# Mutating a nanobody against a Bacteroides DUF559 protein

Target sequence: MNITEVNNNEYTHPAAERLWQMLKDRQVKDLFFFHHCRVGMYTLEFYCPAVYLAVELYNETDSSDIPDAEREEYLEDCYGIRIIRFGRQEVLDEPSHVQNEIVRQVEGRMFCEEEPKPHS

Starting nanobody: QVQLQESGGGLVQAGDSLRLSCAASGRPLLQFAVGWFRQAPGKEREFVAASFIETYYADSVKGRFTISRNNAKNTVYLQMNSLKPEDTAVYYCVAREYPPDPNLPSPEDYDYWGQGTQVTVSS

This is the structural model for those sequences.
């Protein structure tokens, strides 16, 4: 980690960097992922607007790091956004599995006939 | 290169609804931020709607118009409800490659333009 990231907080965790390296620069099916993207009242860590898919990390060692059902319902109902989550250690230990699952989720949504919900 | 072709324009009465379609060819629309502009005779091109991270609308159409897309058909739509004579214009489908932070209301931010479809709203 460079000096700006060595404060050893969650924003600089190696798993987050590894996941971003899998997603950036249109590497997944030639689609663009945003890093830290605001949607409505929430911020998504990794988000692909083309397929309405967000990717997030959770800390397996923190029992309070669980999905926020209200947030997920809001994003799904108002924006049609699906969130998939991976454990930090899962990303570091099984990167090919994580990458394959992201590709599979993206491909399943690329040519869906469902229209996104409008937001006014 | 992506090519855009609008359809669905026509002559309608005030209060009517109309749905514009924009078929894309050459590249998948899901690779682009997409939108609609319009131009009335003697006026500058006016932003109508865009689908980027969220959907965005000009104040004059908010609540009446809805942008949407169907990725399987490679098509973007503009549903126009409660039409007014002031909505009379040629409507253009537009697209740009995703980079962050475009100036969505600016015509100069869009690299690809359709030929336009005429919408005329009589009173």

The target was a DUF559 domain-containing protein from an unclassified Bacteroides, and the sequence may represent just one domain of it. Residues are numbered sequentially along each chain, not by an antibody scheme. All structures and binding effects here were computed rather than measured, so they are best read as plausible guesses.

The site combined hydrophobic loop residues, including F32, F34 and P49, with the strand residues C37 to V39 and the helical residues Y79 and M110. In the starting model, the nanobody reached it with all three binding loops, or CDRs. In CDR1, L30 lay against target L31, A50 and M110, while Q31 hydrogen-bonded to target D30. In CDR2, F52 and I53 met target F34, and E54 reached target G40 and Y79. In CDR3, Y98 rested on target F32, F34 and P49. Framework residues R19 and S68 added polar contacts with target E115.

Each mutant was built from the running best and compared with it, beginning with the starting nanobody.

## P to R at position 99

Predicted binding was stronger with P to R at position 99, in CDR3. The proline had made no consistent contact with the target, and the arginine only grazed target F32 and F34, so the contacts do not explain the gain. Proline restricts the backbone, and removing it may have let the loop settle differently. This mutant became the running best.

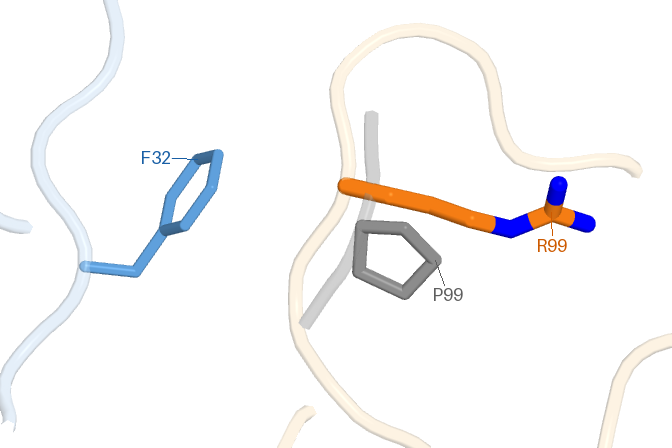
P to R at position 99 beside target F32, with the old side chain in gray, the new one in orange and the target in blue. Only one of the repeated predictions is pictured each time, with dashes for its possible hydrogen bonds; the discussion ignores those that don't recur across predictions.

## E to W at position 54 and P to Y at position 100

Together, E to W at position 54 and P to Y at position 100 left predicted affinity about the same. The glutamate had hydrogen-bonded to the backbone of target G40 and leaned on Y79. Tryptophan gave up that bond but spread across target R38, V39 and Y79. At position 100, where proline had only brushed target F32 and F34, tyrosine packed against both, reached V6 and hydrogen-bonded to the H35 backbone. A gain at one position may have offset a loss at the other. Neither mutation was kept.

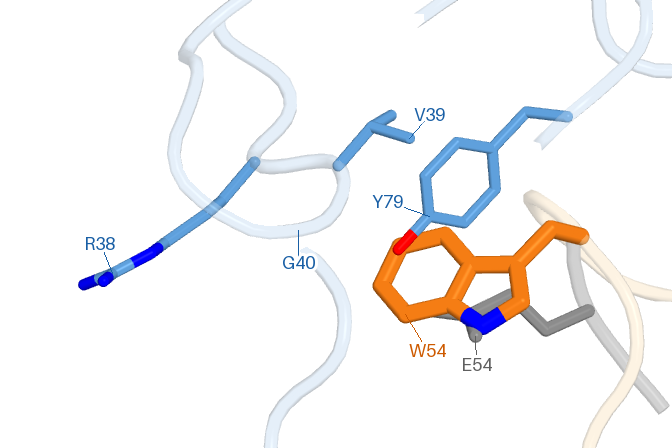
E to W at position 54, with target R38, V39, G40 and Y79.

## F to L at position 52

F to L at position 52 made little difference to predicted binding. The phenylalanine in CDR2 had packed against target F34, whereas the smaller leucine only skimmed F34 and P49. That suggests the contact between the two rings contributed little. The running best retained F52.

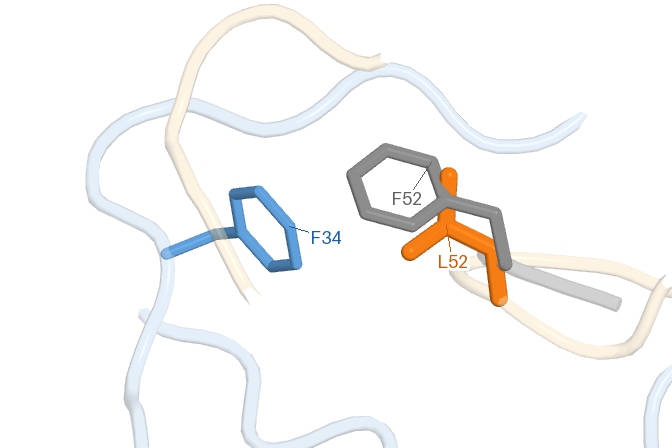
F to L at position 52, next to target F34.

## F to M at position 52

Predicted affinity also held steady with F to M at position 52. The flexible methionine lost the packing against target F34 and scarcely reached P49, while binder L30 lost contact with target L31. Position 52 thus seemed not to require an aromatic ring, although only hydrophobic replacements were tried. The mutation was not carried forward.

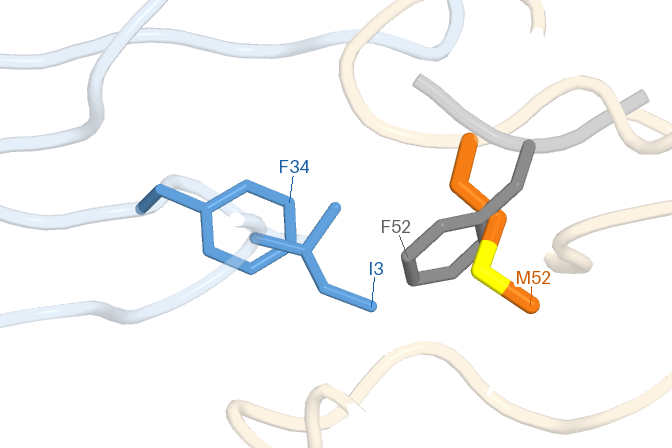
F to M at position 52, with target I3 and F34.

## Y to F at position 98

Y to F at position 98 left predicted binding essentially unchanged. Phenylalanine is tyrosine without the hydroxyl, and it sat against the same target residues, F32, F34 and P49. The ring therefore appeared to be the useful part of this CDR3 side chain, as would suit such a nonpolar patch. Y98 stayed in the running best.

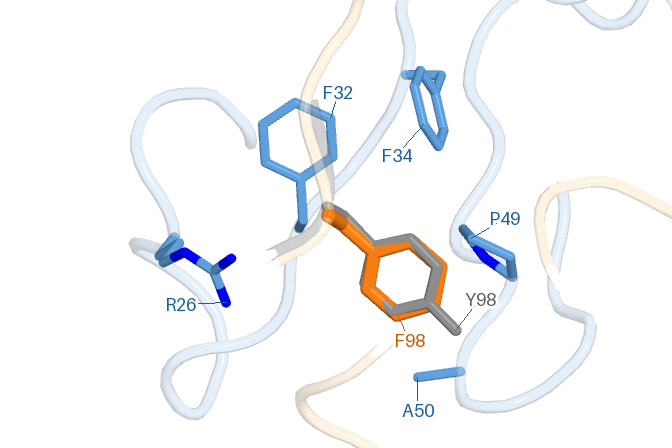
Y to F at position 98, among target R26, F32, F34, P49 and A50.

## Y to Q at position 98

Predicted affinity fell sharply with Y to Q at position 98. The nanobody could no longer be placed reliably on the target, leaving no new contacts to interpret. Glutamine is polar and lacks a broad hydrophobic face, so it probably could not replace the ring that had covered target F32, F34 and P49. The mutant was discarded.

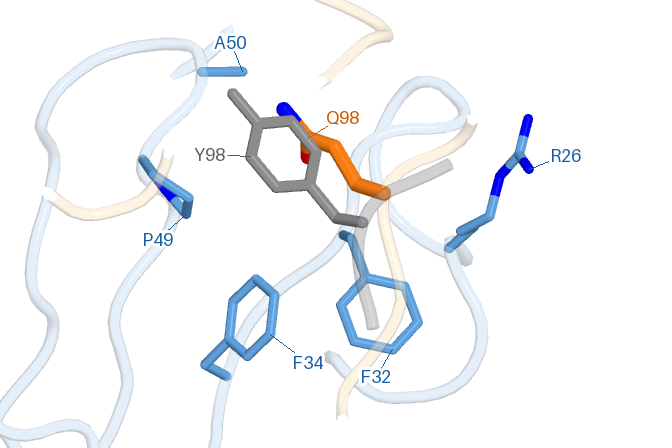
Y to Q at position 98, with target R26, F32, F34, P49 and A50.

## P to E at position 28 and Y to H at position 98

Combining P to E at position 28 with Y to H at position 98 was predicted to weaken binding. In CDR1, the glutamate reached target F111, where proline had made no lasting contact, and binder I53 picked up target Y47. Histidine kept the tyrosine's contacts with target F32 and P49 but lost F34. A smaller, more polar ring being less suitable would fit the other results at position 98, though the glutamate may share the responsibility. Both mutations were dropped.

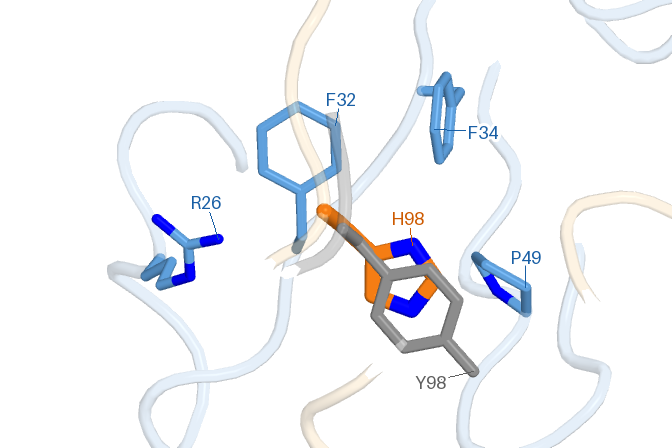
Y to H at position 98, with target R26, F32, F34 and P49.

## Q to L at position 31

Predicted affinity rose with Q to L at position 31. This CDR1 residue exchanged a hydrogen bond to target D30 for packing against the same residue. Elsewhere, binder Y98 gained a backbone hydrogen bond to target R26, and binder A72 lost contact with target F111. Hydrogen bonds near a protein's surface compete with water, so the glutamine's may have been worth less than the new interactions. The mutant became the running best, carrying L31 alongside R99.

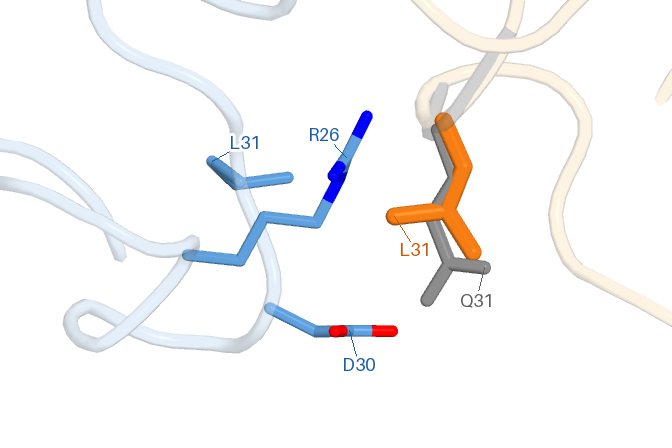
Q to L at binder position 31, with target R26, D30 and L31.

## I to V at position 53

I to V at position 53 had no appreciable effect on predicted binding. Isoleucine had nestled against target F34, C37, Y47 and P49. Valine, one carbon smaller, kept all of these except P49, and apparently still covered enough of this hydrophobic patch. The running best was unchanged.

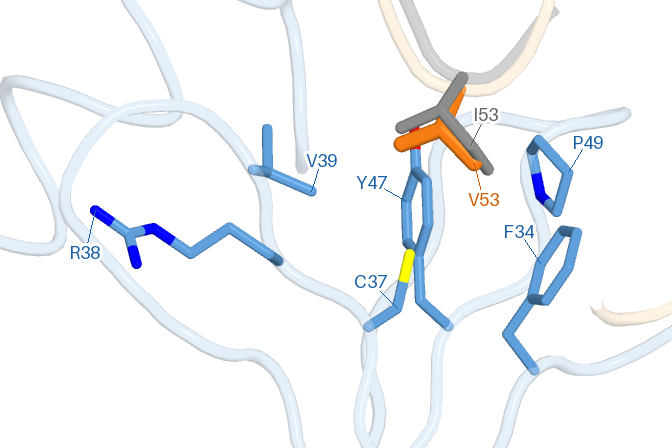
I to V at position 53, with target F34, C37, Y47 and P49.

## T to D at position 55

With T to D at position 55, predicted affinity stayed about level. The threonine had no regular partner on the target, while aspartate formed a salt bridge with target K117. That lysine lies near the end of the chain, where mobility and exposure to water may leave little net benefit from a charge pair. The mutation was not kept.

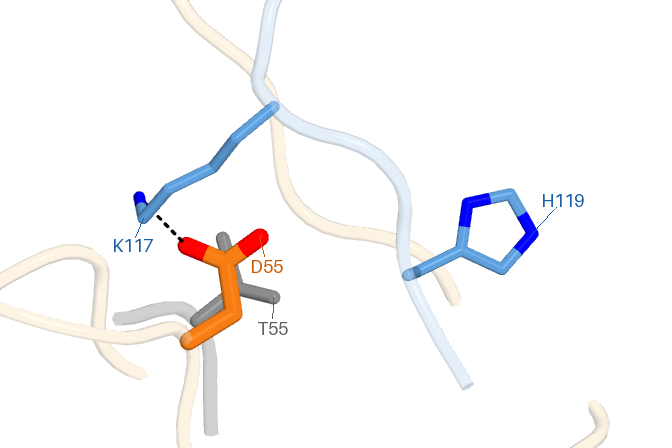
T to D at position 55, with target K117 and H119.

## L to Y at position 31 and I to L at position 53

The pairing of L to Y at position 31 and I to L at position 53 was predicted to strengthen binding. Tyrosine preserved the packing against target D30, extended it to target L31 and hydrogen-bonded to the backbone of target K29. Nearby, binder P28 and L30 both gained contact with target F111. The leucine at position 53 touched the same residues as isoleucine had.

The new contacts point toward the tyrosine, which offers both a broad ring and a polar group, but neither mutation was tested alone. Both entered the running best, which now carried Y31, L53 and R99.

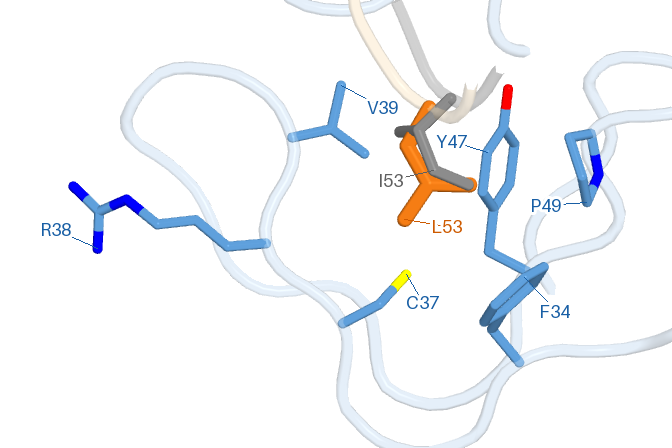
I to L at position 53, with target F34, C37, Y47 and P49.

## Y to D at position 31 and E to Q at position 97

Predicted binding was much weaker after Y to D at position 31 and E to Q at position 97. Binder E97, in CDR3, had formed a salt bridge with target R26, and the neutral glutamine merely rested against it. The aspartate made its own salt bridge to R26 and still touched target L31, but lost the tyrosine's contacts with K29 and D30. Binder P28 and L30 also came away from target F111. Relocating the negative charge apparently could not make up for these losses, though their individual costs are unknown. The pair was rejected.

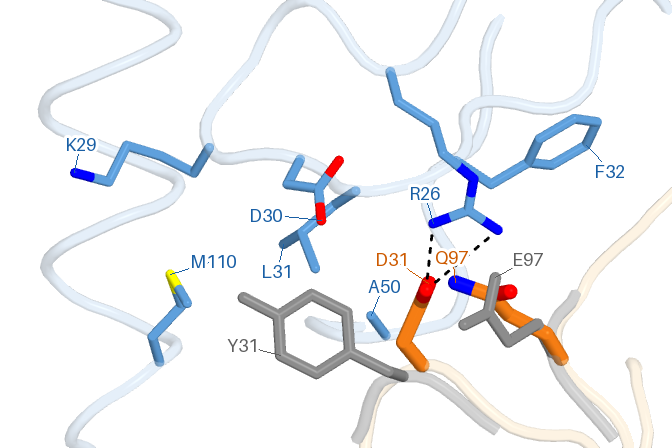
Y to D at position 31 and E to Q at position 97, with target R26, K29, D30 and L31.

## E to R at position 54

E to R at position 54 caused a large fall in predicted affinity. In the running best, the glutamate lay against target V39 and hydrogen-bonded to both Y79 and the G40 backbone. Arginine only packed against Y79, and the whole nanobody shifted, separating binder P28, L30 and N70 from target F111, A50 and E115, respectively. Glutamate's side chain accepts hydrogen bonds, whereas arginine's is a longer, positively charged donor, probably a poor match for these partners. E54 was retained.

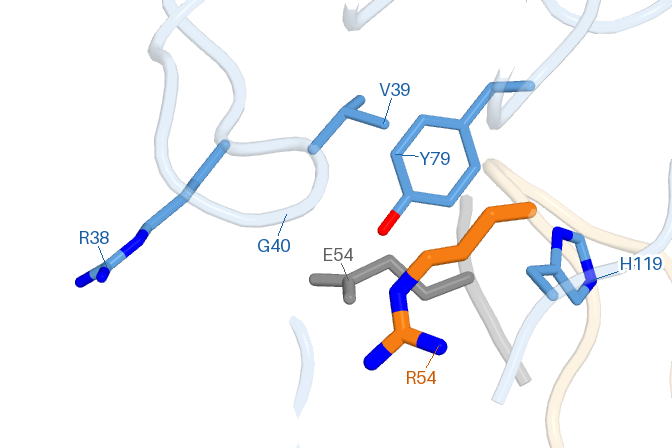
E to R at position 54, with target R38, V39, G40, Y79 and H119.

## E to T at position 54

E to T at position 54 was predicted to weaken binding. Threonine touched target Y79 but lost V39 and both hydrogen bonds, presumably because it is too short to stand in for glutamate. Binder P28 also lost target F111. New contacts from binder L30, L53 and Y98 to target L31, Y47 and A50, respectively, did not make up the difference, and the mutant was set aside.

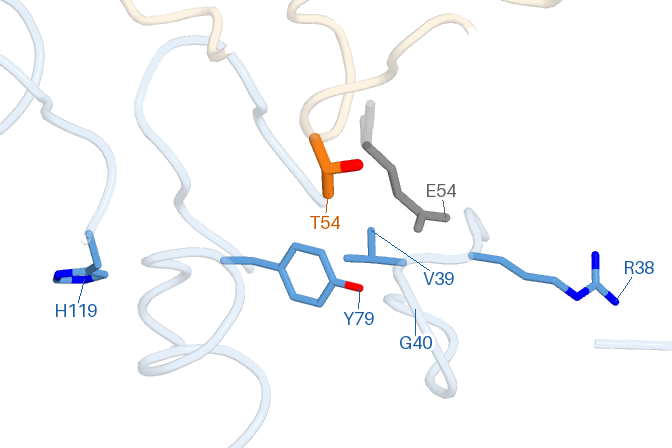
E to T at position 54, beside target V39, G40 and Y79.

## E to L at position 54

Predicted binding was far weaker with E to L at position 54. Leucine still packed against target V39 and Y79, but its side chain cannot form hydrogen bonds. Binder Y98 gained target A50 as binder L30 lost it, and binder N70 lost its packing against target E115. The glutamate's polar tip therefore seemed to matter, and E54 stayed. The earlier tryptophan mutant may have tolerated losing that tip because of its broader packing or its accompanying tyrosine at position 100.

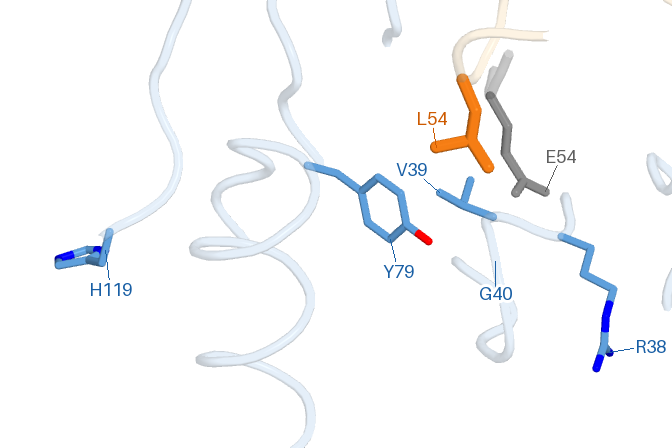
E to L at position 54, beside target V39, G40 and Y79.

## L to W at position 53

L to W at position 53 was predicted to weaken binding greatly. Tryptophan kept target F34, C37 and Y47 and added a hydrogen bond to the R38 backbone, but it lost P49. Binder Y98 also lost its backbone hydrogen bond to target R26. A patch that accepted valine, isoleucine and leucine may have been too tight for the double ring. The running best kept L53.

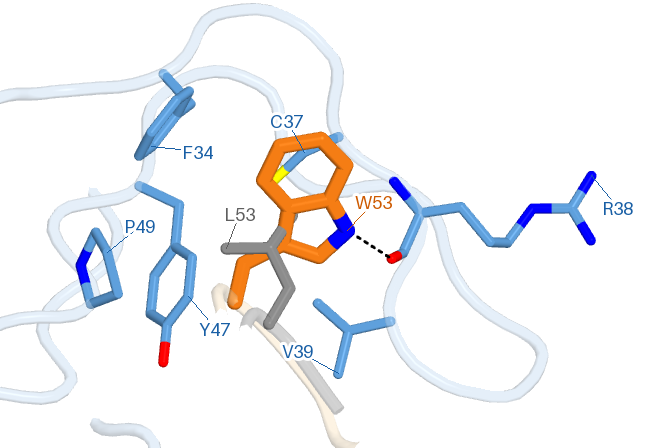
L to W at position 53, with target F34, C37, R38, Y47 and P49.

## R to N at position 27 and P to L at position 100

Predicted affinity fell when R to N at position 27 was combined with P to L at position 100. The arginine had lightly touched target D30, and asparagine found no stable partner. Leucine added target F34 to the proline's contact with F32. However, binder P28 and L30 lost target F111, and binder E54 lost target V39. Either mutation could have altered how the loops sat, and neither was carried forward.

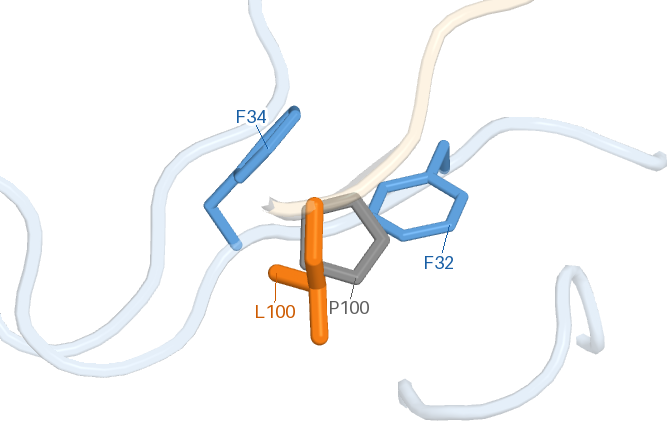
P to L at position 100, with target F32 and F34.

## L to T at position 53 and E to L at position 97

With L to T at position 53 and E to L at position 97, predicted affinity fell steeply. No dependable bound arrangement emerged, so any explanation rests on the old contacts. Threonine brought a polar hydroxyl to a position that had faced target F34, C37, Y47 and P49, while leucine removed the charge that had paired with target R26. Either or both could have been costly, and the mutant was discarded.

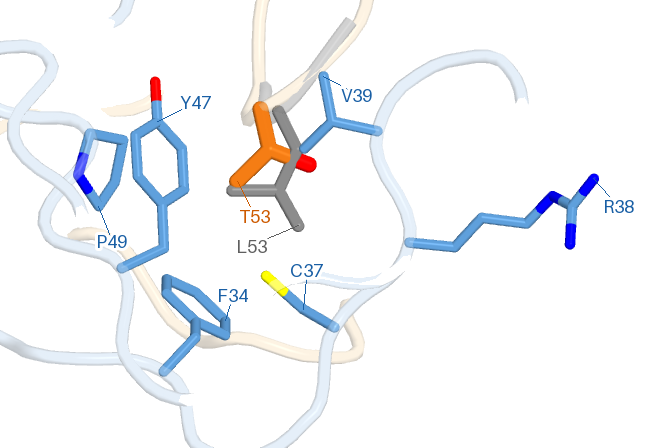
L to T at position 53, with the mutant overlaid on the running best's pose beside target F34, C37, Y47 and P49.

## The final design

The best design overall carried Q to Y at position 31 (by way of leucine), I to L at position 53 and P to R at position 99. Its predicted binding was much stronger than the starting nanobody's, and its interface was modelled with confidence.

Final sequence: QVQLQESGGGLVQAGDSLRLSCAASGRPLLYFAVGWFRQAPGKEREFVAASFLETYYADSVKGRFTISRNNAKNTVYLQMNSLKPEDTAVYYCVAREYRPDPNLPSPEDYDYWGQGTQVTVSS

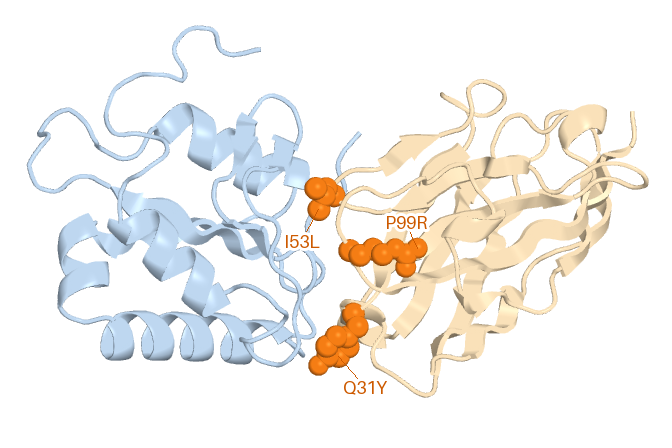
The final complex, with the target in pale blue, the nanobody in pale orange and the side chains that differ from the start as orange spheres.

## What this target wants from a binder

The predictions favored a hydrophobic center, with an aromatic tyrosine or phenylalanine at position 98 against target F32, F34 and P49, and a modest aliphatic side chain at position 53 against target F34, C37 and Y47. Around it, they favored glutamate at position 54 for hydrogen bonds to target G40 and Y79, and a side chain at position 31 able to pack against target D30: leucine, or tyrosine when paired with binder L53.

Arginine was preferred to proline at position 99, for reasons the contacts left unclear. Binder E97 looked worth keeping opposite target R26, although it was never changed alone. So did the packing of binder P28 and L30 against target F111. Positions 52 and 55 tolerated the replacements tried.

The predictions argued against glutamine at position 98, tryptophan at position 53, and arginine, leucine or threonine at position 54. Histidine at 98, threonine at 53 and aspartate at 31 were also suspect, though seen only in double mutants. An extra salt bridge or hydrogen bond did not reliably raise predicted affinity, especially when existing contacts were lost along the way.